The binder, an antibody Fv, covers a largely helical surface of a GGDEF domain-containing protein from Spiroplasma, where basic side chains lie among hydrophobic ones beside a stretch of strand. All structures and binding outcomes described here are computed, and none has been measured.

Target sequence: MMDNNTLLLIDKNYRGNLNVSLLVIRKIVSYALRDMTEQFFADQIKCRIYEDNFLHIFVSGKVLQAENLPVLAQELYDAIKKELDYTLKIKPKNININFHH

Starting binder: VH: QVQLQESGPGLVKPSETLSLTCAVSGYSVSGGEYWGWIRQPPGKGLEWIGSIYNGEDTDYNPSLKSRVTISVDTSKNQFSLKLSSVTAADTAVYYCAGIGRYLFAFDNWGQGTLVTVSS VL: QSVLTQPPSVSAAPGQKVTISCSGSSSNVGLLAVSWYQQLPGTAPKLLIYDNSKRPSGIPDRFSGSKSGTSATLGITGLQTGDEADYYCGTDDNSGATVFGGGTKLEIK

Modelled complex:
Amino acid sequence: MMDNNTLLLIDKNYRGNLNVSLLVIRKIVSYALRDMTEQFFADQIKCRIYEDNFLHIFVSGKVLQAENLPVLAQELYDAIKKELDYTLKIKPKNININFHH
Amino acid sequence: QVQLQESGPGLVKPSETLSLTCAVSGYSVSGGEYWGWIRQPPGKGLEWIGSIYNGEDTDYNPSLKSRVTISVDTSKNQFSLKLSSVTAADTAVYYCAGIGRYLFAFDNWGQGTLVTVSS
Amino acid sequence: QSVLTQPPSVSAAPGQKVTISCSGSSSNVGLLAVSWYQQLPGTAPKLLIYDNSKRPSGIPDRFSGSKSGTSATLGITGLQTGDEADYYCGTDDNSGATVFGGGTKLEIK
């Protein structure tokens, strides 16, 4: 389990650094997926920071209703990307969507 | 039509543990929502105590963290608050609330329950 | 001492307008979405404004919200006696903790 107190640097200026916890990131990711609950149920959301402040997001869940899994994956990806950009103006290095039974 | 209802003792003795339960109806407590506890001392403002996501991930007010436990009971569709080592300063109306449709906003609240800490 | 600063009270006559300020920092109001809550006497808080300026279904458009820098503002026009309540701003900070303002009592005179 990723430590919720791990910090991501999101802004740097003359007064210092602005960091945000991975808990805040996970709240944003969970929110991004709330309108898709008829199609997909996310039972696990993990966020990790790798070398040089790179944010990676892993979402695992069950498909409830979808005609085309690659299309659903793209929609989930786009929703997460859009919400992180809107809320924090950040871009994750990677977003992995995993479907399971 | 999510509904939240607090329950628990209204009177707790100093140094004991305050224990409250929030019953959730109209939605699964494990349905991917944040569930929180907020308190309000009589005549004063709101203070967030903590929240829990999906039965596992807790986040607590730093000023209360050493005394707070929030947990979920999925079989009863409830979540709960334990606050240890209470004093008169913990006398307040305690609300349970949920973050559902709106990011960083508590959009569902219980009616609140007064807990008095007194000898 | 609340993390977010609001005036303790404001007052106005029926039909008038008021604004209520909420002052925070770059790690809360300046970073994350602000919400506003109305608490009528003897009742639980109710969400009025989310995401700085948006209204939930059922909230009339005479309630408005805005944010500039590290300060947020609730606006209420066409004041009615039923608007007499305490008003709170809230947001998360960068650690994920939820913080509230100290509350503003609105009196309708």
């Amino acid at each position: 389990m990723m430590d919720n107190n791990t910090l991501l640097l999101i802004d740097k200026n003359y007064r210092g650094n602005l960091n945000v916890s991975l808990l805040v990131i996970r709240k944003i990711v969970s929110y991004a997926l709330r309108d898709m609950t008829e199609q997909f149920f996310a039972d696990q959301i993990k966020c990790r920071i790798y070398e040089d402040n790179f944010l990676h997001i892993f979402v695992s869940g069950k498909v409830l209703q979808a005609e085309n899994l690659p299309v659903l994956a793209q929609e989930l990806y786009d929703a997460i990307k859009k919400e992180l950009d809107y809320t924090l103006k950040i871009k994750p290095k990677n977003i992995n969507i995993n479907f399971h039974h | 039509q999510v509904q939240l209802q607090e329950s628990g003792p209204g009177l707790v003795k100093p140094s004991e543990t305050l224990s409250l339960t929030c019953a959730v109806s109209g939605y699964s407590v494990s349905g991917g929502e944040y569930w929180g506890w907020i308190r309000q001392p009589p005549g004063k403002g709101l203070e967030w105590i903590g929240s829990i996501y999906n039965g596992e991930d807790t986040d607590y007010n730093p000023s209360l963290k050493s005394r707070v436990t929030i947990s979920v009971d999925t079989s009863k569709n409830q979540f709960s608050l334990k606050l240890s080592s209470v004093t008169a300063a913990d006398t307040a109306v305690y609300y349970c609330a949920g973050i559902g449709r709106y990011l960083f906003a508590f959009d569902n609240w219980g009616q609140g329950t007064l807990v008095t800490v007194s000898s | 001492q609340s993390v977010l600063t609001q005036p303790p009270s404001v007052s106005a006559a029926p039909g008038q307008k008021v604004t209520i300020s909420c002052s925070g920092s770059s790690s809360n109001v300046g970073l994350l979405a602000v919400s506003w809550y109305q608490q009528l006497p003897g009742t639980a808080p109710k969400l009025l404004i989310y995401d700085n300026s948006k209204r939930p279904s059922g909230i009339p458009d005479r309630f408005s919200g805005s944010k500039s820098g590290t300060s947020a503002t609730l606006g209420i026009t066409g004041l009615q006696t039923g608007d007499e309540a305490d008003y709170y701003c809230g947001t998360d900070d960068n650690s994920g903790a939820t913080v509230f303002g100290g509350g503003t009592k609105l009196e309708i005179k």

Binder residues are marked HC (heavy chain) or LC (light chain), and unmarked residues belong to the target. Numbering is sequential along each chain and follows no antibody scheme. Each variant is built on and compared with the baseline, the best design so far, and its changes carry forward only if it scores higher.

What happens with aspartate in place of HC Tyr34 and arginine in place of LC Ser27?

Prediction: The variant scores above the starting design and becomes the baseline. In CDR-H1, the tyrosine's contact with Lys27 is lost and the aspartate has no steady partner in this model, while HC Tyr53 gains contact with Leu23 and a hydrogen bond to Lys27. In CDR-L1, the long arginine rests against Leu18, which serine only grazes. Neither change can be credited alone.

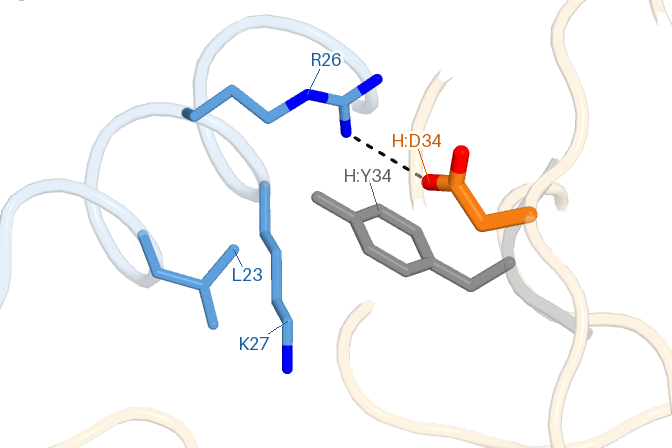
Aspartate (orange) in place of HC Tyr34 (gray), with target residues Leu23, Arg26 and Lys27 in blue. In every panel, a dashed line is a polar contact in that particular model; the text counts only contacts that most of the models share.

What does lysine do in place of LC Ser95?

Prediction: Predicted affinity rises, and the lysine joins the baseline. This CDR-L3 position hydrogen-bonds to Ser21 through its backbone with either side chain. HC Tyr53 shifts from Leu23 to Arg26, but the contacts offer no clear reason for the gain.

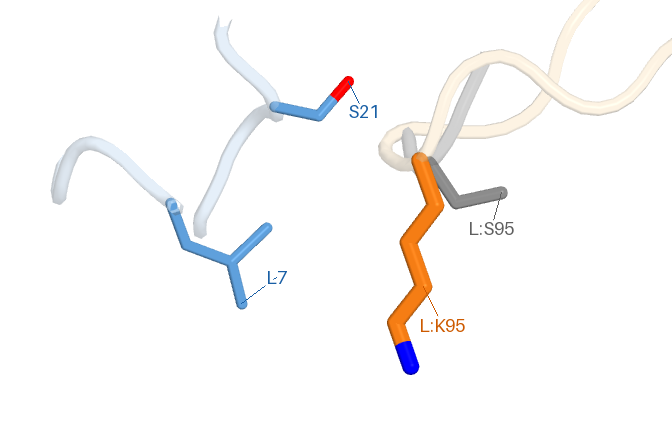
Lysine in place of LC Ser95, with Leu7 and Ser21.

How does tyrosine fare in place of HC Gly31?

Prediction: It scores below the baseline. The new CDR-H1 ring lies against Phe41, which glycine hardly reaches, but Lys27 loses its salt bridge to HC Asp59 and its contact with HC Leu103. The aromatic pairing may not repay that disturbance.

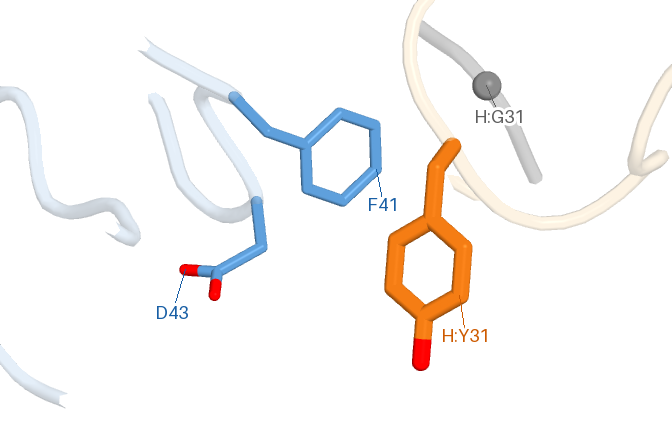
Tyrosine in place of HC Gly31, with Phe41 and Asp43.

What about tryptophan in place of HC Asp34, together with serine in place of LC Asn94?

Prediction: Predicted affinity falls. In the current baseline, HC Asp34 forms a salt bridge with Arg26, which tryptophan trades for contact with Leu23 and Lys27. The serine in CDR-L3 keeps the hydrogen bonds to the backbone of Asn19 and Ser21, while its packing moves from Asn19 to Val20. The lost charge pair is a plausible cause, though either change could contribute.

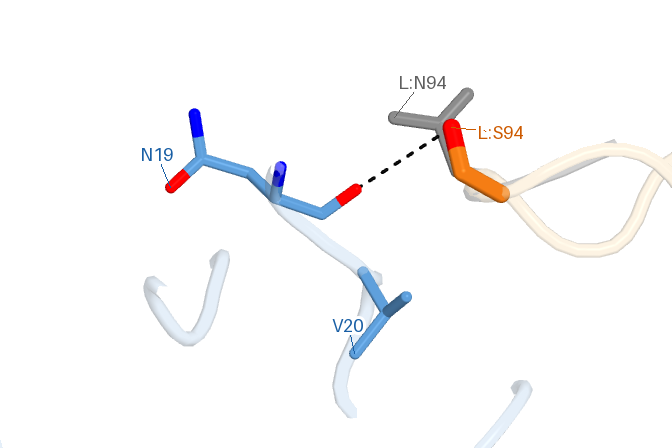
Serine in place of LC Asn94, with Asn19 and Val20.

What follows from arginine in place of HC Asp34?

Prediction: This variant scores below the baseline. The salt bridge to Arg26 disappears, and a positive charge now sits close to Lys27. Attraction probably gives way to repulsion at this basic patch.

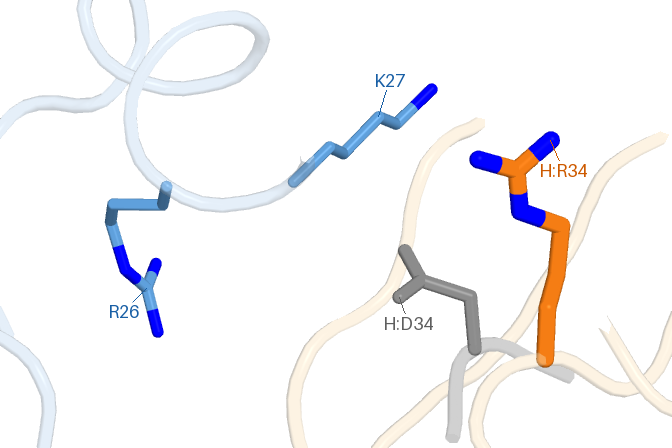
Arginine in place of HC Asp34, with Arg26 and Lys27.

What is the effect of threonine in place of HC Ile99?

Prediction: Predicted affinity rises, so the threonine is carried forward. Neither side chain at this CDR-H3 position makes lasting contact with the target, although HC Tyr53 now also meets Ser30. The smaller, more polar residue may alter how the loops settle, but direct contacts do not explain the result.

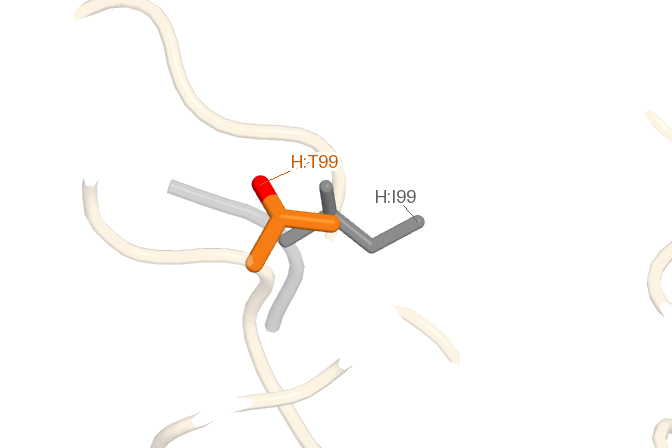
Threonine in place of HC Ile99, with no target residue near enough to show.

How does the design respond to serine in place of HC Arg101 and asparagine in place of LC Gly96?

Prediction: It scores far below the baseline. In CDR-H3, serine gives up the salt bridge to Asp35 and only brushes Tyr31. In CDR-L3, where the glycine backbone hydrogen-bonds to Lys27, asparagine also bonds to that lysine but presses against it, Leu23 and Val24. These added contacts may amount to crowding, though this variant cannot separate the two changes.

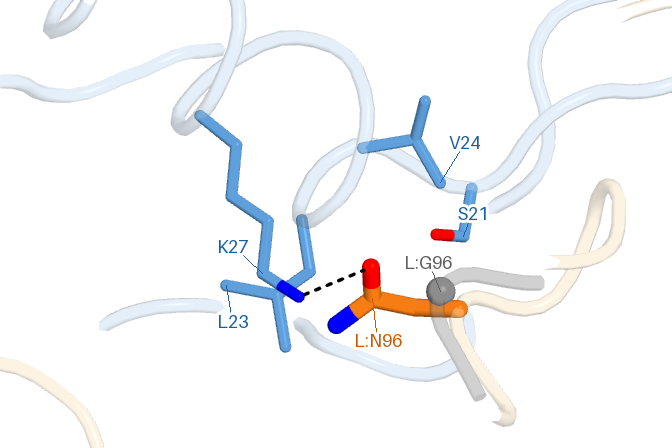
Asparagine in place of LC Gly96, with Ser21, Leu23, Val24 and Lys27.

What comes of leucine in place of HC Asn54 and isoleucine in place of LC Leu32?

Prediction: The pair lowers predicted affinity. In CDR-H2, leucine touches Asp43 and bonds to Arg26 through its own backbone, but it lacks the amide that hydrogen-bonds to the Asp43 backbone. In CDR-L1, isoleucine only skims Val24 and Leu88, whereas the original leucine sits against Val24. Either loss could matter.

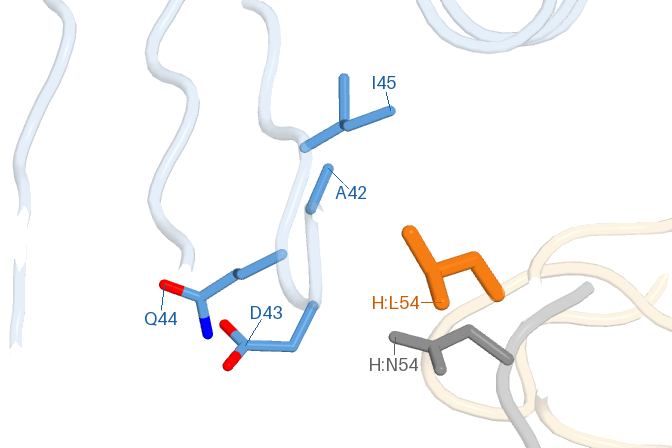
Leucine in place of HC Asn54, with Ala42, Asp43, Gln44 and Ile45.

What happens with glutamine in place of HC Tyr53 and methionine in place of LC Asp51?

Prediction: Predicted affinity falls sharply. The glutamine in CDR-H2 hydrogen-bonds to Arg26 but does not span both Arg26 and Ser30 as the ring does, and HC Asn54 loses its bond to Asp43. In CDR-L2, aspartate has only a marginal contact with Tyr86, and methionine merely grazes Tyr31 and Tyr86. Losing the broad ring may be costly, but a role for the methionine cannot be excluded.

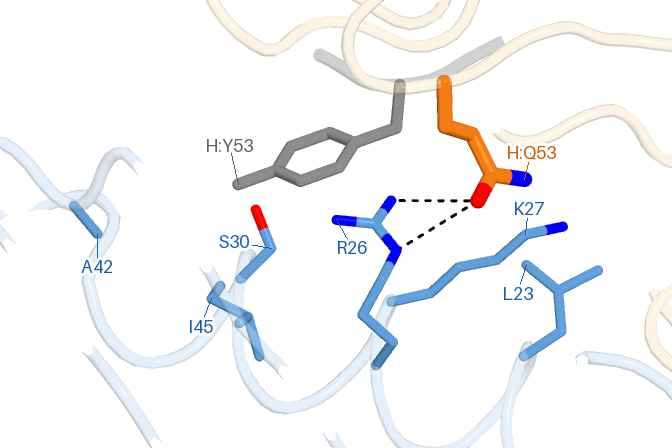
Glutamine in place of HC Tyr53, with target residues including Arg26, Lys27 and Ser30.

How do glutamines fare in place of both HC Asp34 and HC Asp57?

Prediction: Together they score below the baseline. Both aspartates form salt bridges with Arg26, which neutral amides cannot do. HC Gln34 has no stable partner, while HC Gln57 in CDR-H2 keeps the hydrogen bond to Asn4. This suggests that polarity alone cannot replace negative charge around Arg26.

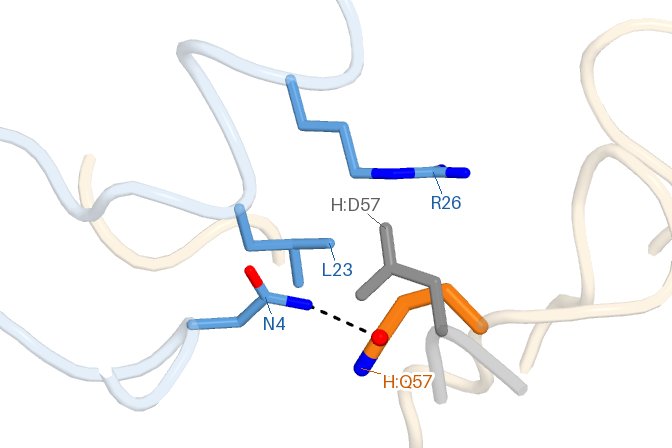
Glutamine in place of HC Asp57, with Asn4, Leu23 and Arg26.

What does glutamate do in place of LC Asp92?

Prediction: Predicted affinity drops. The salt bridge from CDR-L3 to Lys27 survives, but HC Asp34 parts from Arg26, HC Tyr53 from Ser30 and HC Asn54 from Asp43. The extra methylene may preserve the charge pair at the price of shifting the wider interface.

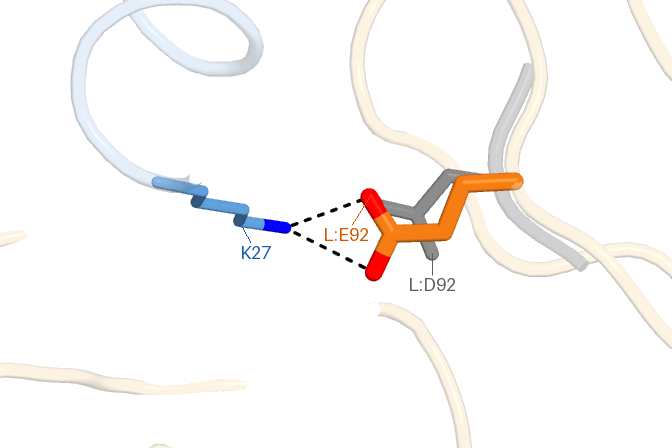
Glutamate in place of LC Asp92, with Lys27.

What about glutamate in place of HC Leu103?

Prediction: The change scores below the baseline. This CDR-H3 leucine nestles against Lys27, Ile28 and Tyr31. Glutamate keeps only Tyr31 and brings its charge near Glu83, so lost hydrophobic contact and repulsion probably both count.

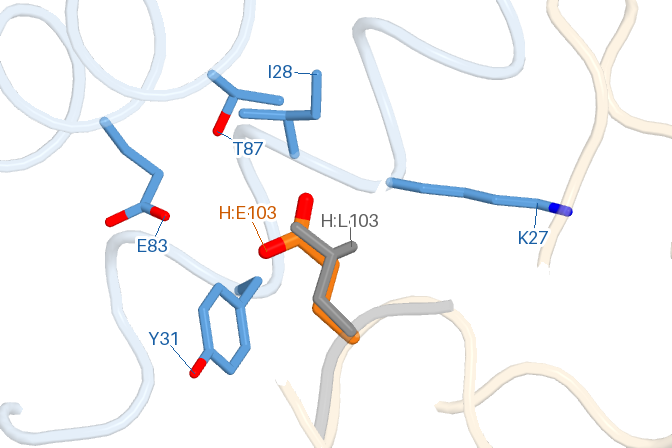
Glutamate in place of HC Leu103, with Lys27, Ile28, Tyr31, Glu83 and Thr87.

What is the effect of aspartate in place of HC Arg101?

Prediction: Predicted affinity is about level, and the baseline keeps its arginine. The salt bridge to Asp35 is lost, and aspartate makes only glancing contact with Tyr31 and Arg34. That bridge therefore seems dispensable, which makes LC Asn96 the likelier cause of the steep fall when paired with HC Ser101, although neither is tested alone.

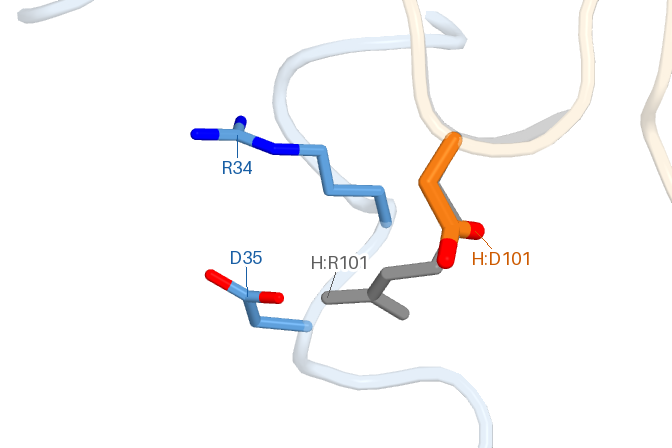
Aspartate in place of HC Arg101, with Arg34 and Asp35.

What follows from glutamate in place of HC Tyr53 and tryptophan in place of HC Asp59?

Prediction: These CDR-H2 changes score below the baseline. Glutamate forms a salt bridge with Arg26, but HC Asp34 loses its own, and the ring's contact with Ser30 goes. Tryptophan lies against Leu23 and Lys27 without the aspartate's salt bridge to that lysine. The new charge pair apparently fails to offset the combined losses.

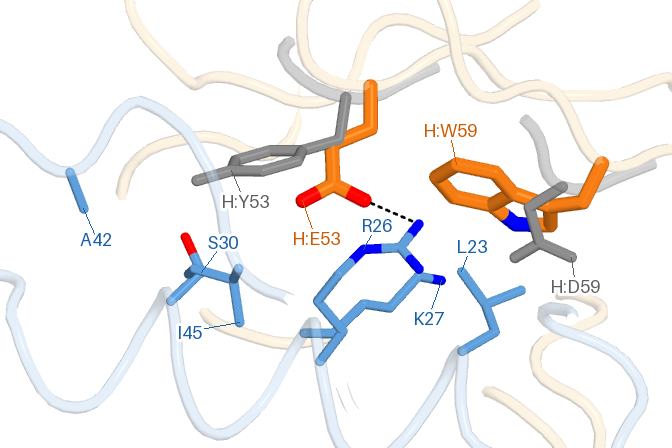
Glutamate in place of HC Tyr53 and tryptophan in place of HC Asp59, with target residues including Leu23, Arg26, Lys27 and Ser30.

How does valine fare in place of LC Leu32?

Prediction: Predicted affinity falls steeply. Leucine fits against Val24, while the shorter valine scarcely reaches Val24, Thr87 or Leu88. The salt bridges from HC Asp57 to Arg26 and from HC Asp59 to Lys27 also vanish. Since isoleucine loosens the Val24 contact too, leucine's reach and shape seem to suit this spot better than branching near the backbone.

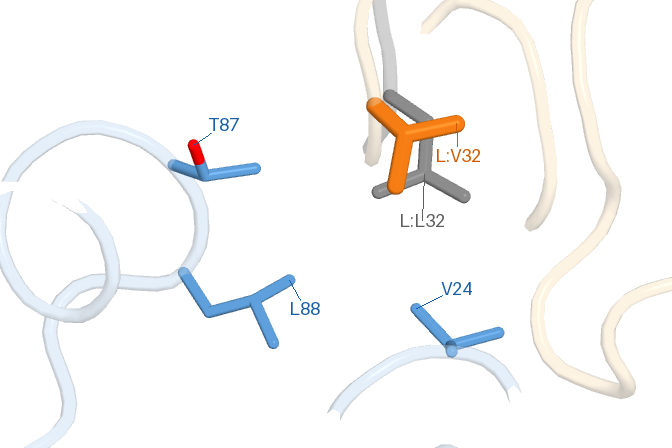
Valine in place of LC Leu32, with Val24, Thr87 and Leu88.

Which design comes out best overall?

It carries HC Asp34, HC Thr99, LC Arg27 and LC Lys95, scores far above the start and has a confidently predicted interface. In its model, HC Asp34 pairs with Arg26, and LC Arg27 hydrogen-bonds to the backbone of Asn17.

Final binder: VH: QVQLQESGPGLVKPSETLSLTCAVSGYSVSGGEDWGWIRQPPGKGLEWIGSIYNGEDTDYNPSLKSRVTISVDTSKNQFSLKLSSVTAADTAVYYCAGTGRYLFAFDNWGQGTLVTVSS VL: QSVLTQPPSVSAAPGQKVTISCSGSSRNVGLLAVSWYQQLPGTAPKLLIYDNSKRPSGIPDRFSGSKSGTSATLGITGLQTGDEADYYCGTDDNKGATVFGGGTKLEIK

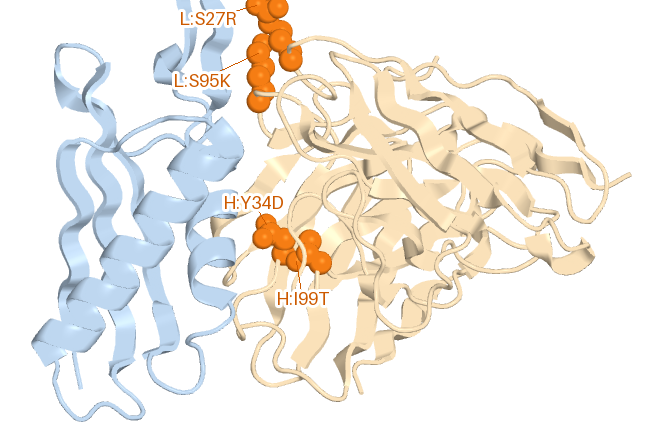
The final complex, with the target pale blue, the binder pale orange and the side chains that differ from the start as orange spheres.

What does this target want from a binder?

The predictions favor acidic side chains around its basic pair: HC Asp34 and HC Asp57 at Arg26, and HC Asp59 and LC Asp92 at Lys27. They also favor well-fitted hydrophobic contacts, with LC Leu32 against Val24 and HC Leu103 against Ile28 and Tyr31. HC Phe104 lies on the same patch but is never varied.

Less directly, paired changes support keeping the ring of HC Tyr53 across Arg26 and Ser30, the amide of HC Asn54 at the Asp43 backbone, and the small LC Gly96 beside Lys27. HC Thr99 and LC Lys95 are favored for reasons the contacts leave unclear.

The predictions argue against like charges near Lys27 or Glu83, a longer acid in place of LC Asp92, beta-branched replacements for LC Leu32, and bulky rings that add contact at the expense of salt bridges to Arg26 or Lys27.